Client: The target is the flagellar protein FliS from Sporosarcina: MYIKRAIEVYQTTASTTTPTIDSIIQLLNEMSSLLSETQATTERVANPDVTEPLKKLQYVLFELMGVVDQRSEEGKRLVLQYVVINQSLLTVQLHKYYELLPEIREQLDQLAEAWSEARQNQRRERFTTNSL

The starting minibinder is: MEERLEELKERLEELLEEYQELTEELVTSVINGDTSGAEFRRQLKALQALEDEALEVMEEIEEEEEEE

Predicted structure:
């Protein structure tokens, strides 16, 4: 699947309906797997060409950050996590510090967990009714 | 000529400084609750553009260094 096509499918879903949290978690897990493959490449090849997978991650991060409700307390926390990941990714891209890839993968897993917690809170809100 | 390489490095440094400033503005606005959804997304797009340009400049720097 081309990077732009994956982003277009996600953006179309987000602009017409709220994307499911399950699909966000799946996308984050796919990015963690992509970085695992990327890390293996950097360890195997002396001059690795990892531009495309890192660029794909960059596009995904900005799209996911754009759908966050940045005014909620959970949303503020998600934005801060995304900012840290994005800065680490840029460092890898500019300086070739591939030793950061395991930390970025860990941070992606933490993002997936944060979205999982948001899913649990959303389910509680649907079950709990606020009456006038 | 090393003038081109130095110009590229200065441009990269400017872009990274702008990226840092915009990141600080975005984080501050989010923490303080002073940003609308539209402004937040505009800031994200500006950050993405700065990153894209910085990466393009870095590629040019690498090409110039290989030709030396």
């Amino acid at each position: 699947m081309y990077i732009k096509r994956a982003i277009e499918v996600y953006q179309t879903t987000a602009s017409t309906t709220t994307p499911t949290i399950d699909s966000i978690i799946q996308l984050l897990n796919e990015m963690s797997s992509l970085l695992s493959e990327t890390q293996a490449t950097t360890e195997r090849v002396a001059n690795p060409d990892v531009t495309e997978p890192l660029k794909k991650l960059q596009y995904v991060l900005f799209e996911l950050m754009g759908v966050v409700d940045q005014r909620s307390e959970e949303g503020k926390r998600l934005v801060l996590q995304y900012v840290v990941i994005n800065q680490s990714l840029l460092t890898v891209q500019l300086h070739k510090y591939y030793e950061l890839l395991p930390e970025i993968r860990e941070q992606l897993d933490q993002l997936a967990e944060a979205w999982s917690e948001a899913r649990q809170n959303q389910r509680r809100e649907r079950f709990t009714t606020n009456s006038l | 000529m090393e003038e081109r390489l130095e110009e590229l490095k200065e441009r990269l440094e400017e872009l990274l400084e702008e990226y840092q400033e915009l990141t600080e503005e975005l984080v501050t606005s989010v923490i303080n609750g002073d940003t609308s959804g539209a402004e937040f997304r505009r800031q994200l797009k500006a950050l993405q553009a700065l990153e894209d340009e910085a990466l393009e400049v870095m590629e040019e720097i690498e090409e110039e260094e290989e030709e030396e």

Consultant: Every structure and binding outcome discussed here is a computational prediction, not a measurement.

Client: The first trial is F40Q. Does it gain or lose affinity compared with the starting design, our parent?

Consultant: It loses a great deal of predicted affinity. Phe40, in the binder's second helix, rests against the target's Met65, Gln70 and Val79. Glutamine keeps Gln70 and Val79 but gives up Met65, and the binder's Val30 and Thr35 also lose side-chain packing with Gln70. A flexible polar chain probably covers this largely greasy patch less well than a ring.

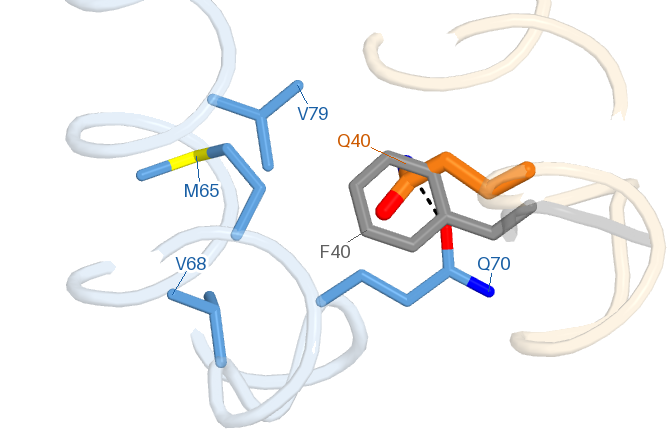
F40Q beside the target's Met65, Val68, Gln70 and Val79, with the old side chain gray, the new one orange and target residues blue. Here and below, any dashes link polar atoms that lie close in one sampled model; the text goes by what most predictions agree on, which may be fewer bonds.

Client: Does the T23Q variant bind more tightly than the parent?

Consultant: No, predicted binding is essentially unchanged. Thr23, in the first helix, only grazes the target's Val83 and Gln87. The longer glutamine leans on Val83 and hydrogen-bonds to Gln87, but that may merely replace a bond to water. The parent keeps threonine.

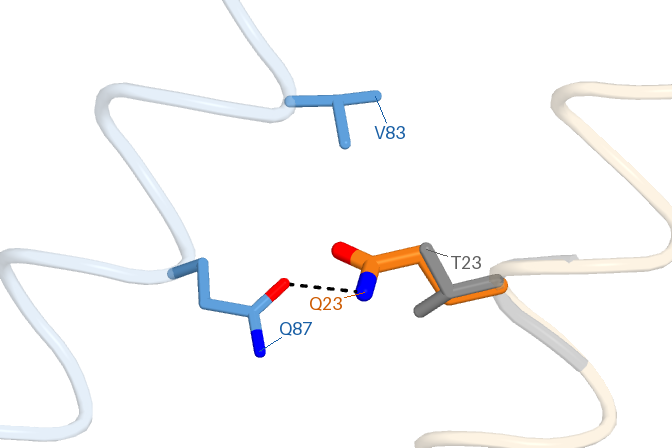
T23Q with the target's Val83 and Gln87.

Client: Consider L16F. Does it raise, lower or preserve binding?

Consultant: It lowers predicted binding. Leu16, in the first helix, touches the target's Leu94, and phenylalanine reaches Leu90 as well. However, the binder's Glu51 loses its own contact with Leu90 and its hydrogen bond to the target's Asn86. The ring seems to gain its extra contact at a neighbor's expense.

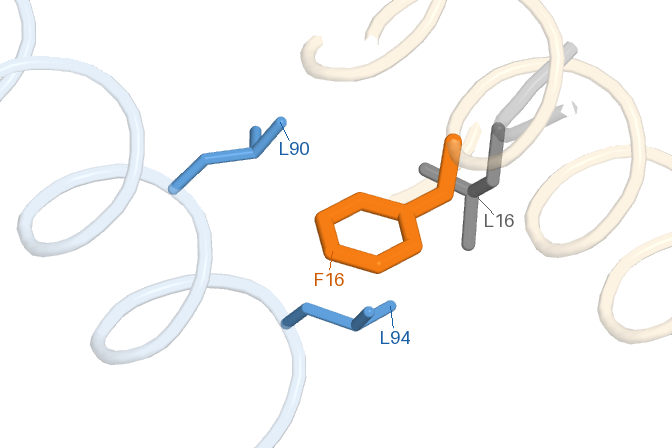
L16F with the target's Leu90 and Leu94.

Client: Would L44F be worth keeping for binding purposes?

Consultant: No, modelled binding declines sharply. Leu44, in the second helix, lies against the target's Phe62 and Met65. Phenylalanine keeps both and extends to Val83 and Asn86, but the binder's Val27 loses Val83, while Val30 and Thr35 lose side-chain packing with Gln70. The extra bulk probably disturbs the fit around it.

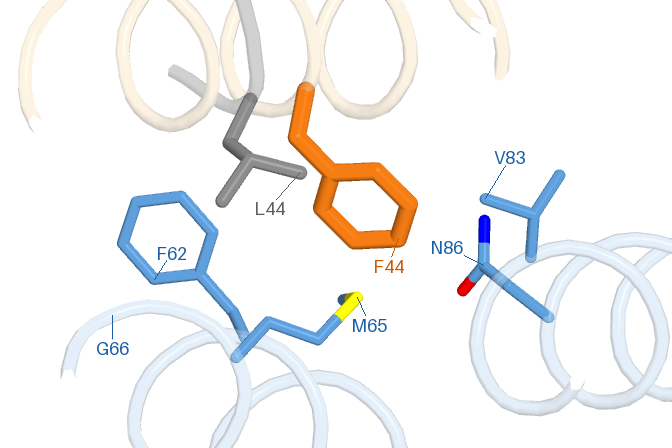
L44F among the target's Phe62, Met65, Gly66, Val83 and Asn86.

Client: With F40S, is binding tightened or loosened?

Consultant: Greatly loosened, by the look of the prediction. The binder can no longer be placed reliably on the target, so there are no new contacts to interpret. Serine is presumably too small and polar to replace the ring against the target's Met65, Gln70 and Val79. Together with F40Q, this suggests position 40 is an anchor.

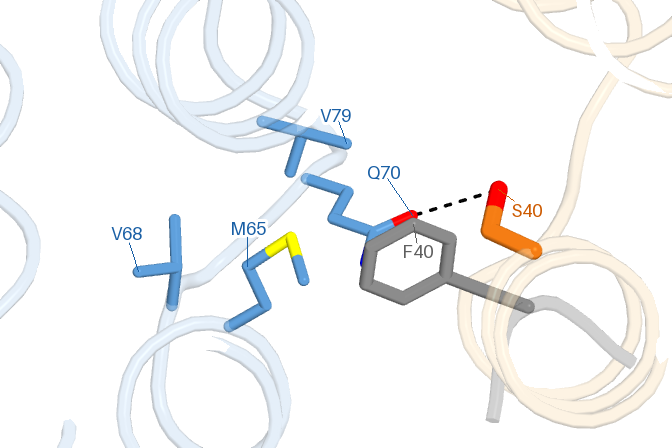
F40S with the target's Met65, Val68, Gln70 and Val79.

Client: Is it true that L16N would leave binding unaffected?

Consultant: No, binding is expected to drop. Asparagine gives up the contact with the target's Leu94 and just brushes Leu90, and the binder's Leu55 comes away from Leu94 too. An amide is a poor partner for these leucines. Since phenylalanine also does worse, position 16 appears to favor a hydrophobic side chain of moderate size.

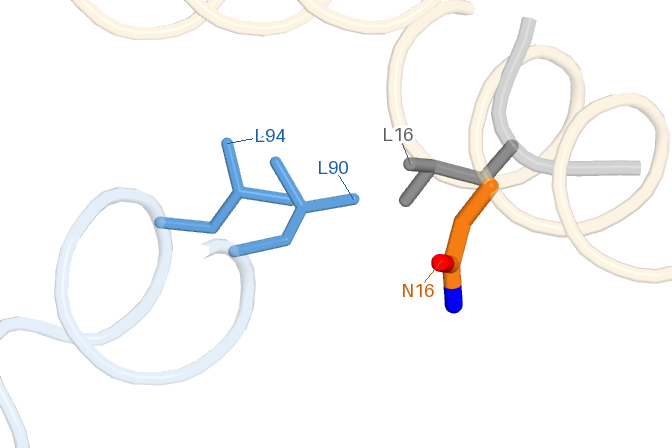
L16N with the target's Leu90 and Leu94.

Client: Does V27M gain or lose affinity against the parent?

Consultant: Neither; predicted affinity is conserved. Val27, in the first helix, meets the target's Leu80 and Val83, and methionine meets the same residues. This hydrophobic surface apparently accommodates a longer, flexible chain without rewarding it. Valine stays.

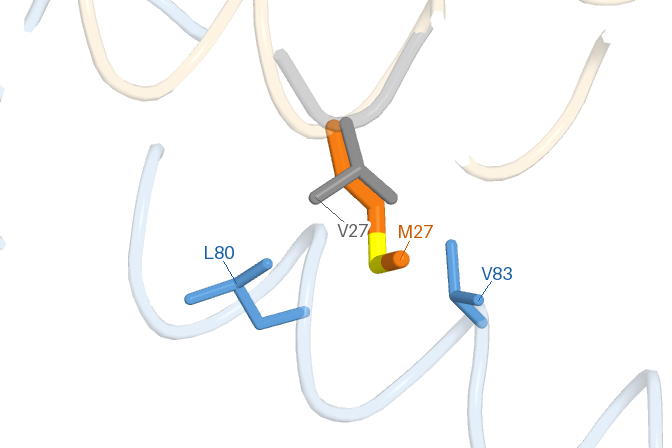
V27M with the target's Leu80 and Val83.

Client: Does I31R bind more tightly than the parent?

Consultant: No, computed binding is about the same. Ile31, late in the first helix, hydrogen-bonds through its backbone to the target's Lys76. Arginine lacks that bond and only skims Lys76 and Leu80, and a little packing is lost elsewhere. Such tolerance suggests that neither the isoleucine nor its backbone bond carries much of the interface. The mutation is not kept.

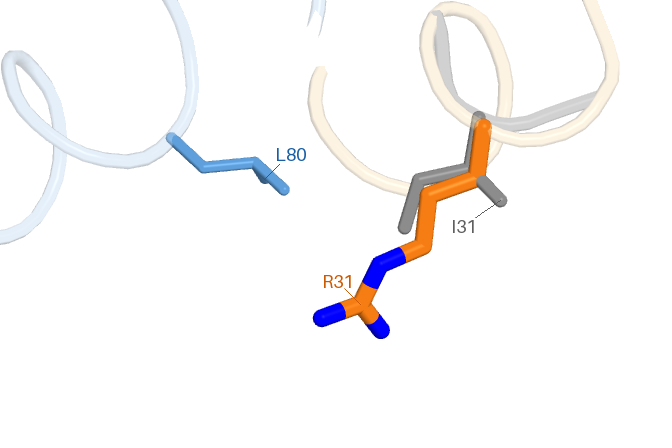
I31R beside the target's Leu80.

Client: Does E62D raise, lower or preserve binding?

Consultant: It preserves it in the model. The binder's Glu62, toward the end of the second helix, forms a salt bridge with the target's Lys96, and the shorter aspartate does too. Lysine's flexibility probably lets it meet either acid. A new salt bridge between the binder's Glu59 and the target's Lys55 brings no net gain, so the parent stands.

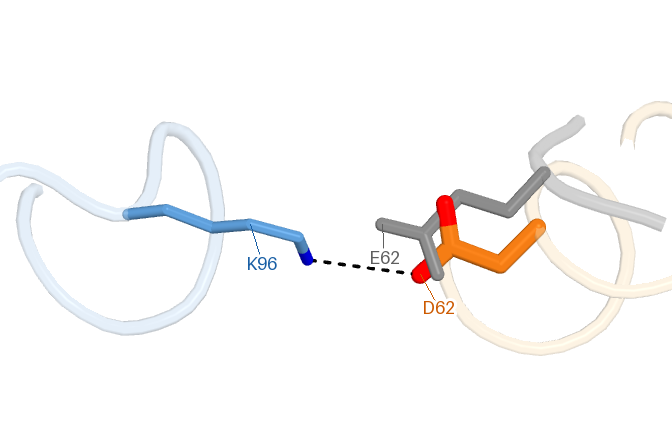
E62D with the target's Lys96.

Client: If F40Y were adopted, would it be worth keeping?

Consultant: Yes, predicted binding improves with it. Tyrosine retains the ring's contacts with the target's Met65, Gln70 and Val79, and adds a hydrogen bond to the backbone of Met65. Glutamine and serine give up the ring, whereas tyrosine keeps it and supplies a hydroxyl where a partner is available, which likely explains the gain. The F40Y variant becomes the parent.

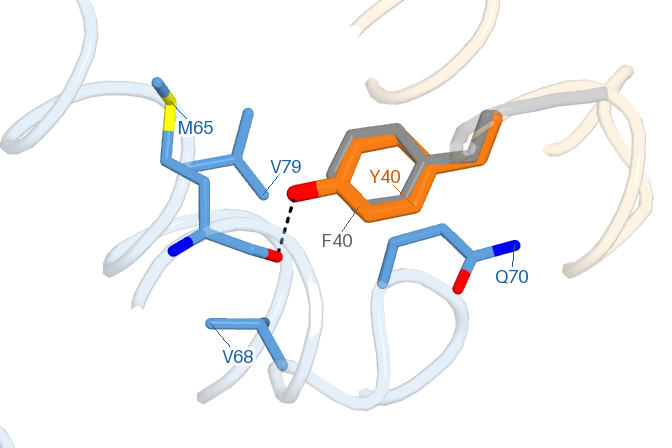
F40Y with the target's Met65, Val68, Gln70 and Val79.

Client: On this new parent, does L44D tighten or loosen binding?

Consultant: It loosens predicted binding drastically, leaving no trustworthy arrangement of the complex. In this parent, Leu44 sits against the target's Met65. Aspartate would put a charge on that nonpolar surface, probably shedding water with nothing to compensate. Position 44 thus seems to tolerate neither this charge nor the bulk of phenylalanine.

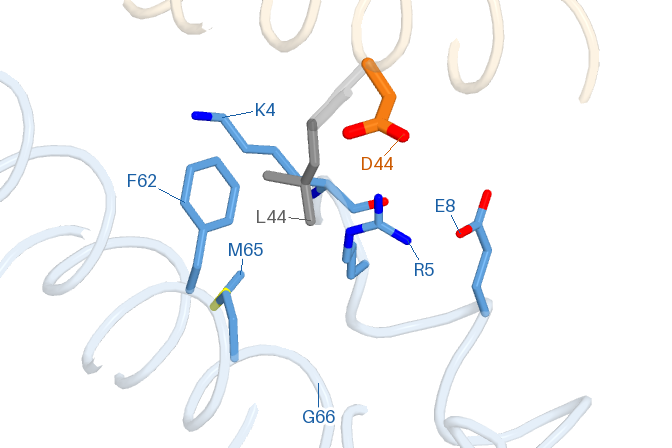
L44D with the target's Lys4, Arg5, Glu8, Phe62, Met65 and Gly66.

Client: Would E51Q leave binding unaffected?

Consultant: No, binding is predicted to rise. Glu51, midway along the second helix, hydrogen-bonds to the target's Gln58 and Asn86 and touches Phe62 and Leu90. Glutamine keeps the Asn86 bond and the Leu90 contact, leaves Phe62, rests against Gln58 and gains a hydrogen bond to Gln93. A neutral amide can both donate and accept hydrogen bonds, and is probably easier to bury here than a charge. The parent now carries F40Y+E51Q.

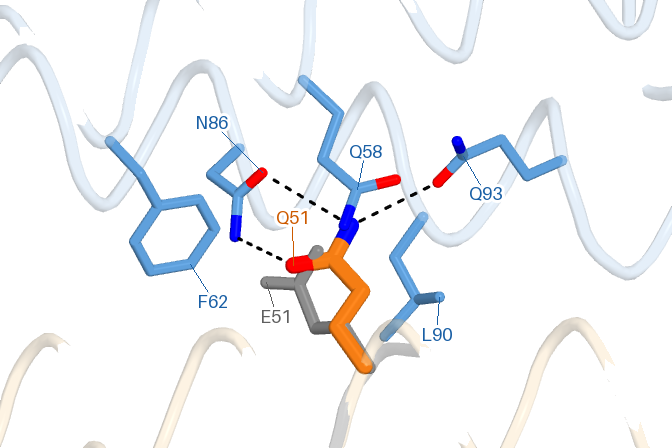
E51Q among the target's Gln58, Phe62, Asn86, Leu90 and Gln93.

Client: Does Q51T gain or lose affinity relative to that parent?

Consultant: It loses affinity in the prediction. Threonine still touches the target's Gln58, but the Leu90 contact and the hydrogen bonds to Asn86 and Gln93 disappear. The binder's Tyr19 also loses its bond to Asn86. Threonine is polar, but it appears too short to span the site.

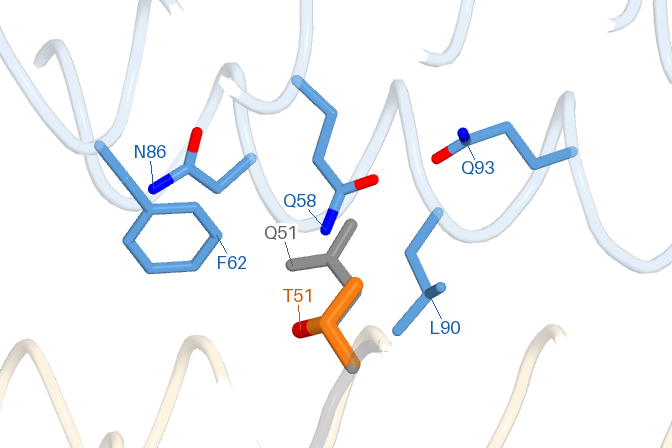
Q51T among the target's Gln58, Phe62, Asn86, Leu90 and Gln93.

Client: Does Q51M bind more tightly than the parent?

Consultant: No; modelled binding is much weaker. Methionine has roughly glutamine's reach and keeps the contacts with the target's Gln58 and Leu90, but it makes no hydrogen bond to Asn86 or Gln93. The binder's Leu55 also loses the target's Leu94. Filling the space is apparently not enough, perhaps because it leaves the target's amides covered without partners.

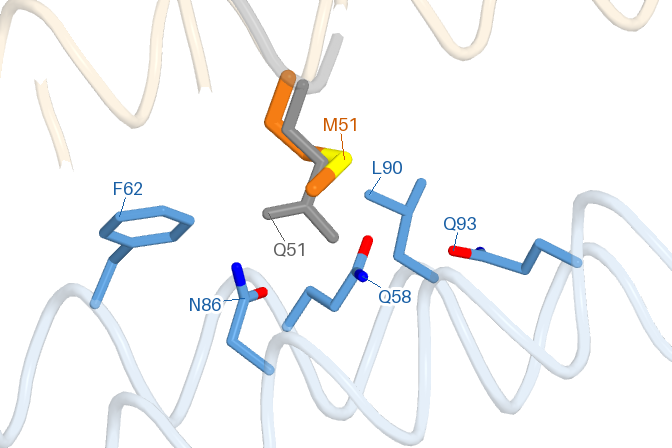
Q51M among the target's Gln58, Phe62, Asn86, Leu90 and Gln93.

Client: Consider Q48K. Does it raise, lower or preserve binding?

Consultant: It lowers computed binding. Gln48, in the second helix, lies against the target's Phe62, and so does lysine, so the contacts do not explain the decline. An unpaired positive charge at the interface is a possible cost, but that is conjecture. Glutamine stays.

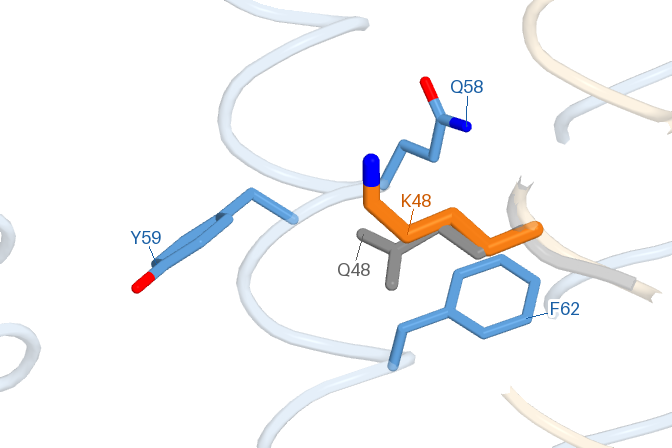
Q48K with the target's Gln58, Tyr59 and Phe62.

Client: Would L55V be worth adopting?

Consultant: No, predicted binding declines with it. The binder's Leu55, in the second helix, contacts the target's Gln93 and Leu94, while the shorter valine reaches only Gln93. A salt bridge from the binder's Glu59 to the target's Lys55 does not make up the difference. Lost hydrophobic contact is the likely cause, and valine is also less suited to a helix.

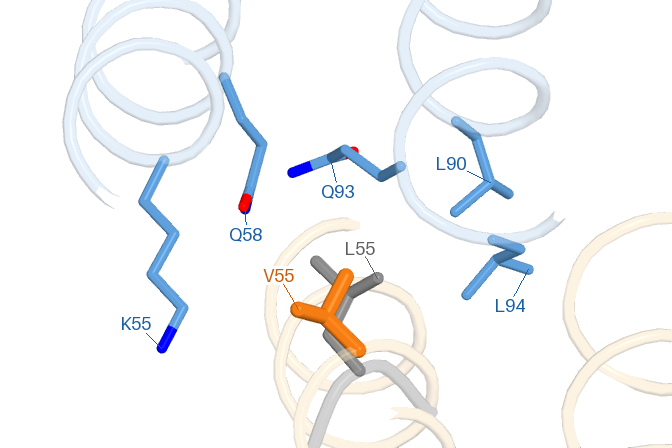
L55V with the target's Lys55, Gln58, Leu90, Gln93 and Leu94.

Client: With Y19D, is binding tightened or loosened?

Consultant: Seemingly neither, according to the prediction. Tyr19, in the first helix, hydrogen-bonds to the target's Asn86 and touches Leu90. Aspartate bonds to the target's Gln87 instead, as does the binder's Thr23, while the binder's Leu55 picks up Leu90. The binder's Gln51 shifts from Gln58 toward Phe62 and loses its bond to Gln93, so that bond may not be essential. The exchanges appear to balance, and the parent keeps tyrosine.

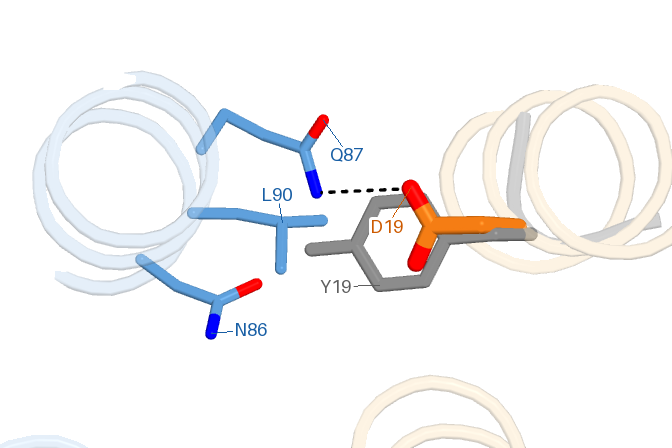
Y19D with the target's Asn86, Gln87 and Leu90.

Client: Is it true that R41Y would leave binding unaffected?

Consultant: No, binding is expected to fall. The binder's Arg41, early in the second helix, hydrogen-bonds to the backbone of the target's Gly66, whereas tyrosine finds no lasting contact with the target. Arginine's long, flexible chain can probably bring a donor to that backbone in a way the stiff ring cannot.

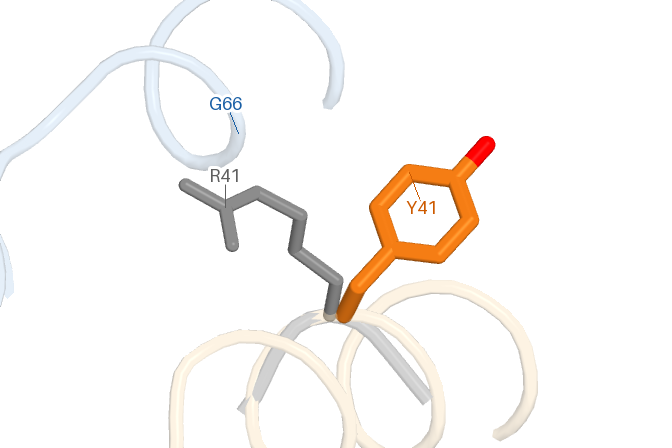
R41Y beside the target's Gly66.

Client: Which design is best overall?

Consultant: The F40Y+E51Q variant, which is predicted to bind far better than the starting design, with a confidently modelled interface. Each mutation improves the prediction in its own trial.

Its sequence is: MEERLEELKERLEELLEEYQELTEELVTSVINGDTSGAEYRRQLKALQALQDEALEVMEEIEEEEEEE

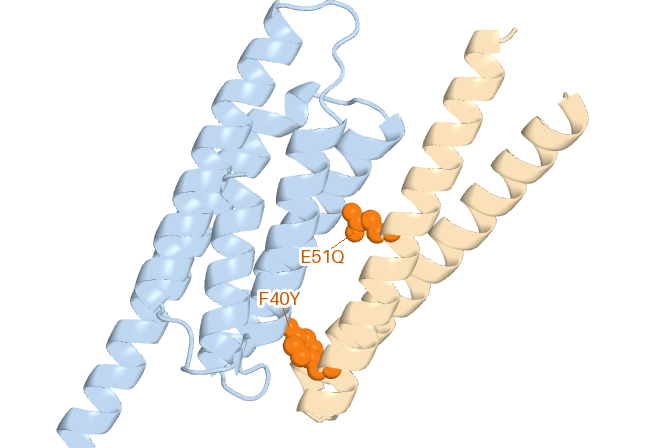
The whole final complex, with the target pale blue, the binder pale orange and the side chains that differ from the start as orange spheres.

Client: What does this target want from a binder?

Consultant: The predictions favor well-fitted hydrophobic side chains supported by specific hydrogen bonds, with binder positions 40, 44 and 51 the most sensitive. Position 40 favors an aromatic ring against the target's Met65, Gln70 and Val79, ideally tyrosine, which also bonds to the Met65 backbone. Position 44 favors leucine beside Met65. Position 51 favors glutamine, long, polar and neutral, among the target's Gln58, Asn86, Leu90 and Gln93.

In support, they favor the binder's Leu16 and Leu55 against the target's Leu94, Arg41 reaching the target's Gly66 backbone, and Gln48 beside the target's Phe62. Binder positions 19, 23, 27, 31 and 62 each tolerate the replacement tried, without benefit.

The changes to avoid, by these predictions, are removing the ring at 40, putting an acid at 44, crowding 16 or 44 with phenylalanine, making 16 polar, shortening 51 or 55, and making 51 nonpolar, along with tyrosine at 41 and lysine at 48. A larger side chain that touches more of the target can still lower predicted binding, apparently by displacing its neighbors.